Substitutions in a minibinder against a bacterial acyl-CoA thioesterase

The starting design is a 66-residue minibinder that lays its first strand along a strand of the target, an acyl-CoA thioesterase from Pseudomonadota, with its first helix and N-terminal loop resting alongside. All structures and binding changes described here are computed predictions, not laboratory measurements.

Target sequence: MTEARMTEIVFPDHTNHLGTLFGGQALAWMDKAAFVAASRYARRTVVTARSEQIDFHTAVPKGALVELVARVVEVGRTSMQVEVEMRKEDLLTGASELATRGRFTMIALDAGGRPTPVPALP

Starting design: SLRFGLFSPEALKKFDDILIESNGGKARVDIEMPDPDRLVVTLYANGKKYRFVSTKDDPMELEFVN

A model of the two together, with the target as the first chain:
Amino acid sequence: MTEARMTEIVFPDHTNHLGTLFGGQALAWMDKAAFVAASRYARRTVVTARSEQIDFHTAVPKGALVELVARVVEVGRTSMQVEVEMRKEDLLTGASELATRGRFTMIALDAGGRPTPVPALP
Amino acid sequence: SLRFGLFSPEALKKFDDILIESNGGKARVDIEMPDPDRLVVTLYANGKKYRFVSTKDDPMELEFVN
């Protein structure tokens, strides 16, 4: 299964006035992970067409480690459904918890910017 | 890639404030890019629906939601 893993540390620049990760930053990291997974699968330029069912479960404090795992779980003719999970980890205790999960629709493009077929899943 | 740079800092802050207020950060988000110059974010939180729309000509529009 084609996947991507990303690891980030939540720095103060990533956080709001309460010291927790900006929701927009979380979405940007998840989209990047989806982009990598889809790029590996298609070996073409890819773009995000939409994402849906992005569930924010818990806030992520500054200083936490986050691990994002993105997997291509379904494909159409030119599209890929990429499931992304972001887990937070307390680096001192090892406690880990799902923070955010979502599904991204990625489209493969040819050199002319037109949708192009992707391989079928095995 | 998502283009959150299409939203103003004010719009992004409001999005985050709503997310913070939503019962410990619980919310659902749908994101749609109907075309290369438009980003539509729907945030479901606090039993309400918030819609943020950004376009090239009006990159900072906050829409009224129920």
């Amino acid at each position: 299964m084609t996947e991507a893993r990303m690891t980030e540390i939540v720095f103060p620049d990533h956080t709001n006035h309460l010291g927790t990760l900006f929701g927009g930053q979380a979405l940007a990291w998840m989209d990047k992970a989806a982009f990598v997974a889809a790029s590996r699968y298609a070996r073409r330029t890819v773009v995000t067409a939409r994402s849906e069912q992005i569930d924010f479960h818990t806030a992520v404090p500054k200083g936490a480690l986050v691990e994002l795992v993105a997997r291509v779980v379904e494909v159409g003719r030119t599209s890929m459904q990429v499931e992304v999970e972001m887990r937070k980890e307390d680096l001192l205790t090892g406690a880990s918890e799902l923070a955010t999960r979502g599904r991204f629709t990625m489209i493969a493009l040819d050199a002319g910017g037109r949708p192009t077929p992707v391989p079928a899943l095995p | 890639s998502l283009r959150f740079g299409l939203f103003s800092p004010e719009a992004l802050k409001k999005f985050d404030d709503i997310l913070i207020e939503s019962n410990g950060g619980k919310a659902r988000v749908d994101i749609e890019m109907p075309d290369p110059d438009r980003l539509v974010v729907t945030l479901y939180a606090n039993g309400k629906k918030y819609r943020f729309v950004s376009t090239k000509d009006d990159p900072m529009e906050l829409e009224f939601v129920n």

The binder's Ala27, Val29, Ile31 and Met33 pair their backbones with the target's Phe56, Ile54, Ser51 and Ala49, respectively. Binder Phe4, Phe15 and Ile31 gather around the target's Leu27, while Leu19 and Val29 lie against its Phe56. Binder Leu2 sits on the target's Asp31 and Thr48. Each step changes the binder and is compared with the working design, meaning the best one so far.

Step 1 is Ile20→Ser/Val41→Met. Ile20, in the first helix, rests on the target's Asn16 and Leu18, while Val41, in the second strand, has no consistent contact. Computed binding goes up, and this becomes the working design. Ser20 only grazes those same target residues, and Met41 stays off the interface. A small polar side chain may suit the neighborhood of the target's Asn16, but the contacts do not establish which substitution helps.

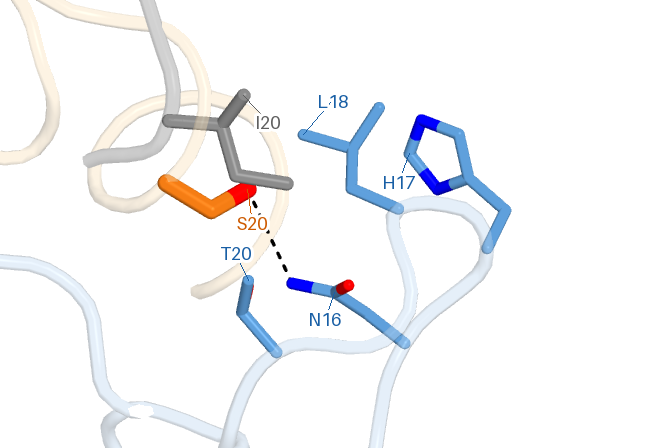
Ile20→Ser near target Asn16, His17 and Leu18, with the old side chain gray, the new one orange and target residues blue. Dashes in these pictures mark polar contacts in a single prediction; the discussion ignores those that don't recur across predictions.

Step 2 is Asn23→Met/Ala27→Pro/Asp30→Phe. Helix residue Asn23 has no lasting contact, loop residue Ala27 pairs with the backbone of target Phe56, and strand residue Asp30 hydrogen-bonds to the backbone of target Gln53. The result is a predicted gain, and all three are carried forward. Met23 reaches the target's Phe56, Thr58 and Ala59. Pro27 keeps the backbone bond and adds contact with Phe56, and Phe30 lies across the target's Glu52 and Gln53. The added nonpolar coverage plausibly outweighs the loss of some polar contacts, including a salt bridge from binder Arg28 to target Asp55, though no single substitution can claim the credit.

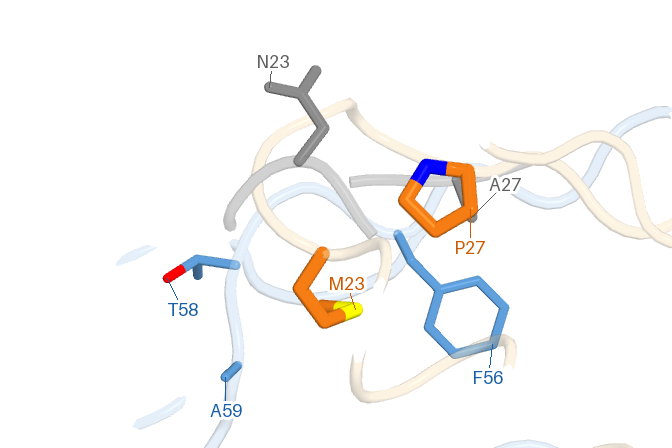
Ala27→Pro and Asn23→Met beside target Phe56, Thr58 and Ala59.

Step 3 is Phe30→Asp/Met33→Phe, both along the pairing strand. Phe30 covers target Glu52 and Gln53, and Met33 is backbone-paired with target Ala49. Computed binding drops sharply. Asp30 regains its hydrogen bond to the Gln53 backbone but gives up the ring's coverage, and Phe33 merely brushes target Thr48 and Ala49, without the pairing. An acid next to target Glu52 may be unfavorable, and a rigid ring may fit badly at the strand's end. Either or both could be responsible.

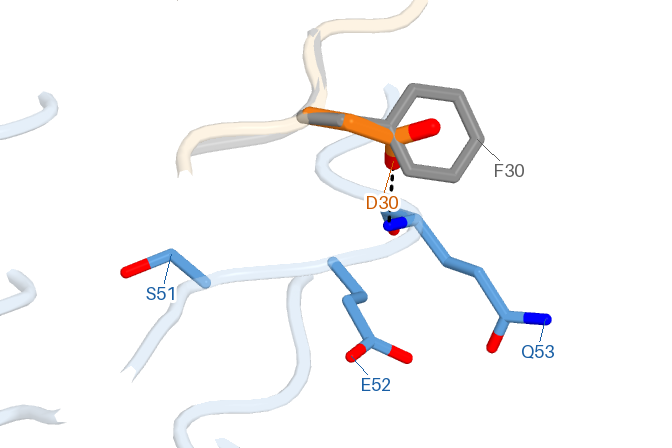
Phe30→Asp next to target Ser51, Glu52 and Gln53.

Step 4 is Leu2→Arg/Asp17→Leu/Phe30→Lys. Leu2 lies on target Asp31 and Thr48 and makes a backbone hydrogen bond to Asp31. Asp17, in the helix, has no regular contact, and Phe30 is still on target Glu52 and Gln53. This brings a large predicted loss. Arg2 hardly reaches Asp31, Leu17 stays clear, and Lys30 retains only Glu52. The pairing of binder Met33 with target Ala49 also disappears. Positive charges beside target acids look attractive, but neither forms a salt bridge here, so the design seems to give up close contact for little return.

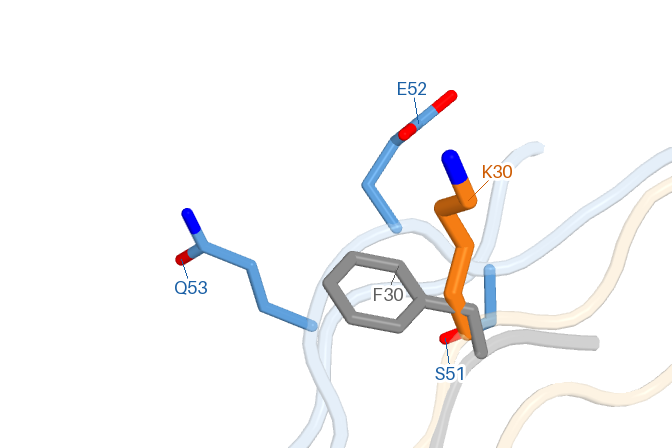
Phe30→Lys alongside target Ser51, Glu52 and Gln53.

Step 5 is Leu2→Glu/Leu19→Met. Leu2 holds the N-terminal loop against target Asp31 and Thr48, and helix residue Leu19 touches target Gly23 and Phe56. Computed binding goes down. Met19 keeps both of leucine's partners, whereas Glu2 loses steady contact altogether. That makes position 2 the likelier cause, perhaps through repulsion from the target's Asp31.

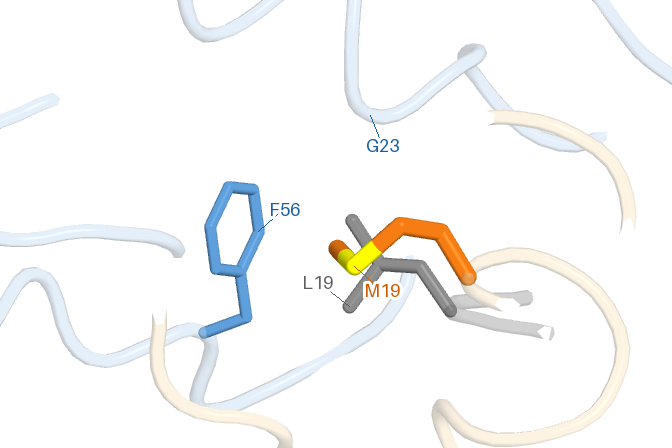
Leu19→Met with target Gly23 and Phe56.

Step 6 is Phe15→Leu/Ser20→Thr, both in the first helix. Phe15 leans on target Leu27, and in the working design Ser20 now hydrogen-bonds to target Asn16. The predicted loss is large. Thr20 preserves that bond and adds contact with target Leu18, but Leu15 leaves Leu27 and only skims target Gly24. The probable explanation is that leucine is too short to fill the ring's place in the hydrophobic cluster.

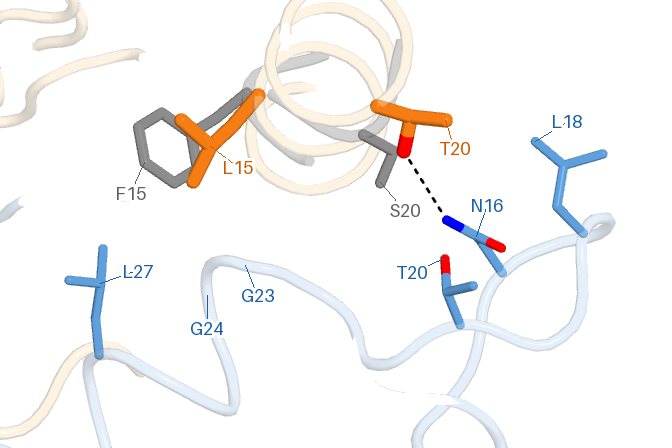
Ser20→Thr and Phe15→Leu among target Asn16, Leu18, Gly24 and Leu27.

Step 7 is Phe15→Tyr/Arg28→Lys. Phe15 contacts target Leu27, and Arg28, on the pairing strand, lies against target Gln53. Predicted binding falls. Both new residues keep their predecessors' partners, so the contacts leave the decline unexplained. Tyrosine's hydroxyl might be awkward in a nonpolar setting, or lysine might cover Gln53 less well than arginine does.

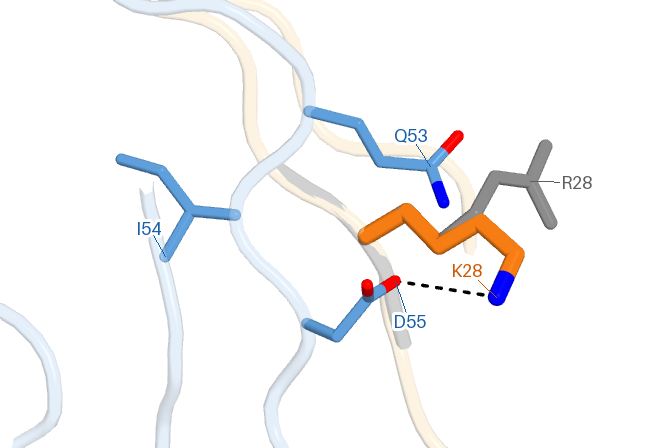
Arg28→Lys by target Gln53, Ile54 and Asp55.

Step 8 is Met23→Thr/Pro27→Phe. Met23 spans target Phe56, Thr58 and Ala59, while Pro27 both touches Phe56 and bonds to its backbone. Computed binding goes down steeply, and the binder can no longer be placed reliably on the target. With no trustworthy contacts to read, the reason is a guess: phenylalanine may crowd the spot where compact proline leads into the strand, and β-branched threonine tends to be less comfortable in a helix.

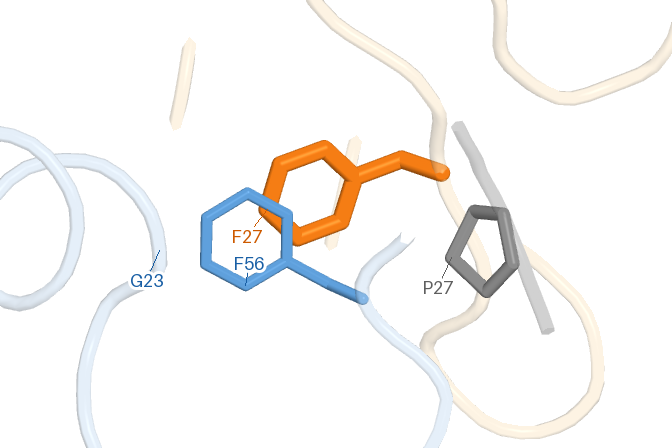
Pro27→Phe near target Gly23 and Phe56.

Step 9 is Leu2→Phe/Ile31→Asp. Leu2 sits on target Asp31 and Thr48. Ile31, in the pairing strand, bonds to the backbone of target Ser51 and presses its side chain against target Leu27 and Ile54. Again there is a large predicted loss. Phe2 keeps only a nonbonded contact with target Asp31. The binder's new Asp31 stays paired and makes further hydrogen bonds to Ser51, but abandons Leu27 and Ile54. Those bonds probably cannot pay for putting a charge where a hydrophobic side chain was tucked in, although the change at position 2 may add to the cost.

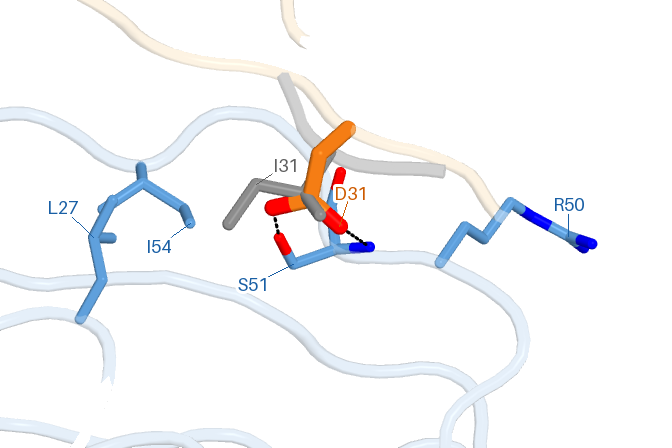
Ile31→Asp amid target Leu27, Ser51 and Ile54.

Step 10 is Phe15→Glu/Asp17→Glu. Within the helix, Phe15 rests on target Leu27 and Asp17 has no steady partner. Predicted binding falls a long way, leaving no dependable model of the complex. Exchanging one acid for another away from the interface is mild, so suspicion falls on Glu15, which would bring a charge to the hydrophobic cluster. Leucine, tyrosine and glutamate at this position have each now appeared in a design with a predicted loss.

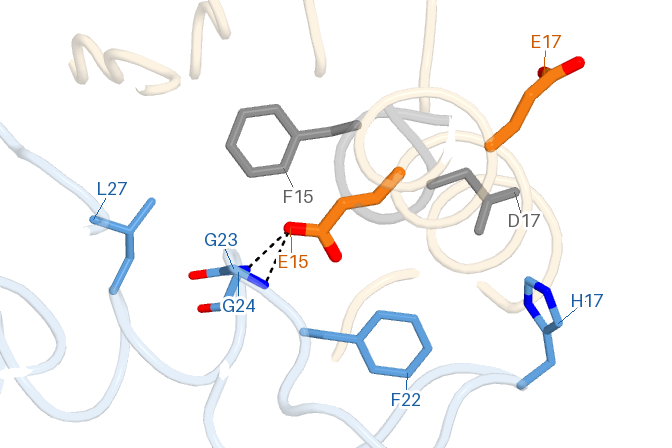
Phe15→Glu and Asp17→Glu facing target Phe22, Gly23, Gly24 and Leu27.

Step 11 is Arg28→Leu/Val29→Trp/Phe30→Met, in the middle of the pairing strand. Arg28 touches target Gln53, Val29 pairs with target Ile54 and touches Phe56, and Phe30 covers target Glu52 and Gln53. Computed binding is much lower, and the binder's position becomes uncertain. Tryptophan may be too large for valine's space beside Phe56 and could pry the strands apart, but the three substitutions cannot be disentangled.

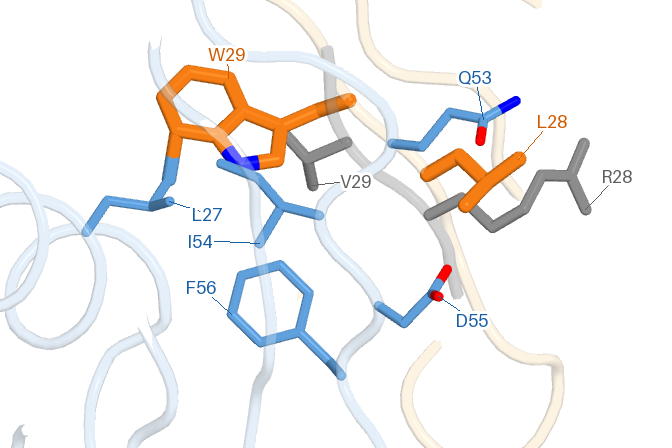
Val29→Trp and Arg28→Leu along target Gln53, Ile54, Asp55 and Phe56, with Leu27 nearby.

Step 12 is Leu12→Met/Thr42→Ile. Neither Leu12, in the first helix, nor Thr42, in the second strand, is in regular contact with the target. Computed binding goes up, and the pair joins the working design. Met12 just brushes target Gly24, Ile42 remains away from the interface, and binder Asp16 loses a hydrogen bond to the backbone of target Gly23. These contacts hardly account for the gain. Isoleucine favors strands, so a steadier binder fold is one possibility.

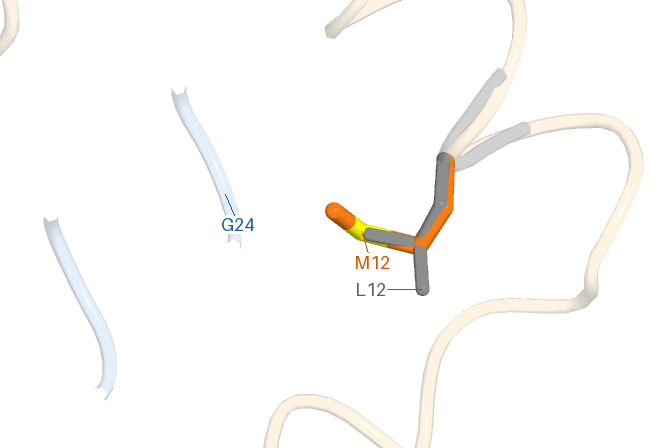
Leu12→Met close to target Gly24.

Step 13 is Ser22→Ala/Met33→Lys/Leu39→Met. Helix residue Ser22 and loop residue Leu39 are off the interface, and Met33 pairs with target Ala49. Predicted binding is essentially unchanged, so the working design stays. Ala22 and Met39 find no partners, and Lys33 trades the pairing for a hydrogen bond to the backbone of target Thr48. This end of the strand appears able to accommodate a flexible, charged side chain.

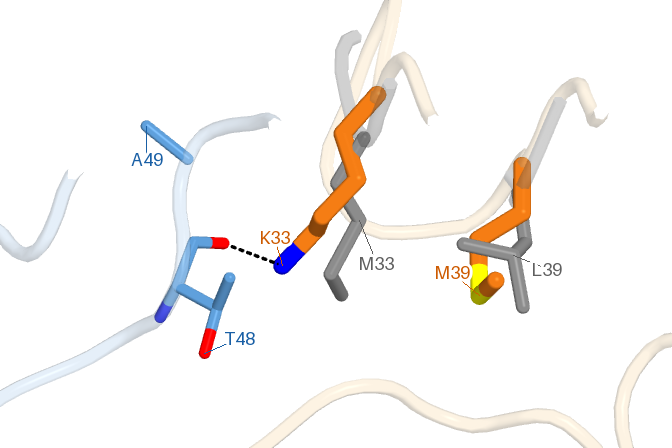
Met33→Lys and Leu39→Met, with target Thr48 and Ala49.

Step 14 is Gly25→Asn/Met33→Lys. Gly25, in the loop after the helix, has no stable contact, while Met33 has its backbone bond to target Ala49. Computed binding holds level, and neither substitution is kept. Asn25 makes no contact either, and this time Lys33 only grazes target Thr48 and Ala49. The Ala49 pairing therefore looks dispensable, which suggests that its disappearance alone does not explain steps 3 and 4.

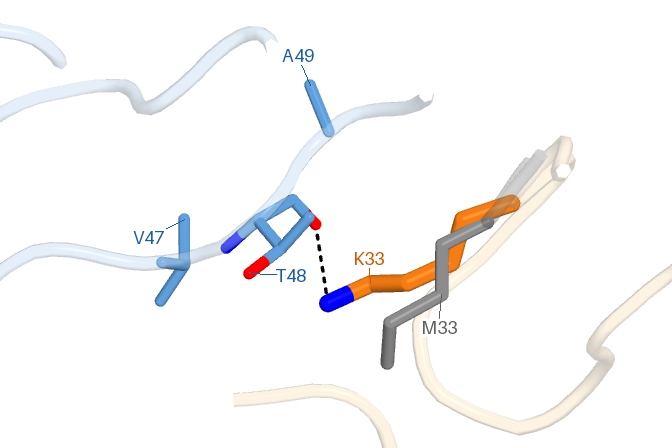
Met33→Lys beside target Val47, Thr48 and Ala49.

Step 15 is Tyr44→Glu/Asp57→Ser/Val65→Ile. Tyr44 is in the second strand, the other two are in loops, and none consistently touches the target. The outcome is a predicted loss. The replacements are also out of contact, so any effect is presumably indirect. Removing an aromatic residue from the sheet might, for example, weaken the support behind the pairing strand.

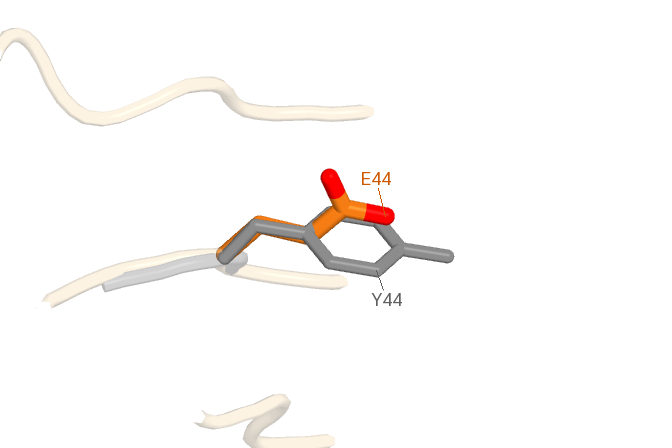
Tyr44→Glu, with no target residue near enough to show.

Step 16 is Met23→Ser/Met33→Val. Met23 lies over target Phe56, Thr58 and Ala59, and Met33 pairs with target Ala49. There is no appreciable change in computed binding, and the working design stands. Ser23 only lightly touches target Phe56, His57 and Ala59, while Val33 keeps the pairing and adds contact with Ala49. Unless the two effects cancel, Met23 matters less than its contacts suggest, which would point toward position 27 in step 8.

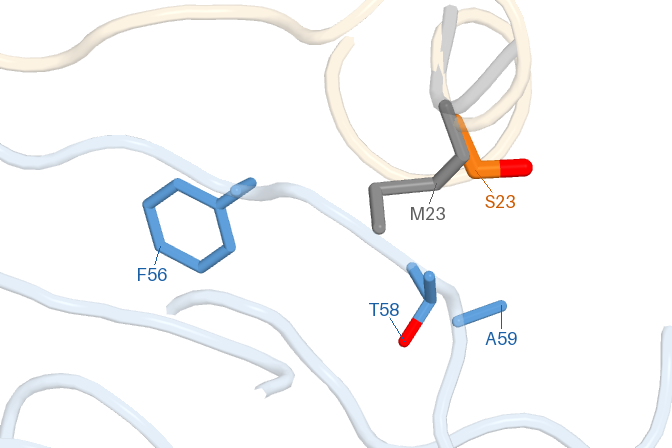
Met23→Ser near target Phe56, Thr58 and Ala59.

The best design overall comes from step 12 and carries Leu12→Met/Ile20→Ser/Asn23→Met/Ala27→Pro/Asp30→Phe/Val41→Met/Thr42→Ile. Its predicted binding is far better than that of the starting design, and its interface is modelled with confidence.

Final design: SLRFGLFSPEAMKKFDDILSESMGGKPRVFIEMPDPDRLVMILYANGKKYRFVSTKDDPMELEFVN

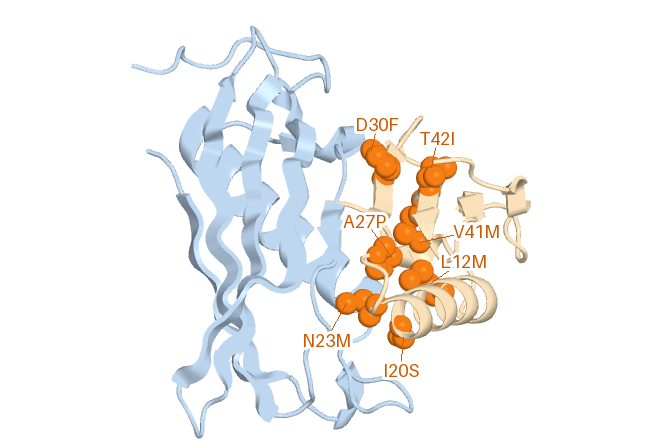
The whole final complex, with the target pale blue, the binder pale orange and side chains that differ from the start as orange spheres.

For this target, the predictions favor a binder strand paired with the target's Ser51, Ile54 and Phe56, backed by well-fitted hydrophobic side chains around its Leu27 and Phe56. On the binder, that means phenylalanine at positions 4 and 15, isoleucine at 31, leucine at 19, and compact valine and proline at 29 and 27. They also favor binder Leu2 on target Asp31 and Thr48, Phe30 and Arg28 over target Glu52 and Gln53, and a small hydrogen-bonding residue at 20 near target Asn16. Binder positions 23 and 33 look more forgiving, accepting serine at the first and lysine or valine at the second.

Because the substitutions came in groups, these preferences are inferences. The predictions argue against charges at binder positions 2, 15, 30 and 31, against bulky aromatics at 27, 29 and possibly 33, and against assuming that residues away from the interface can be changed freely.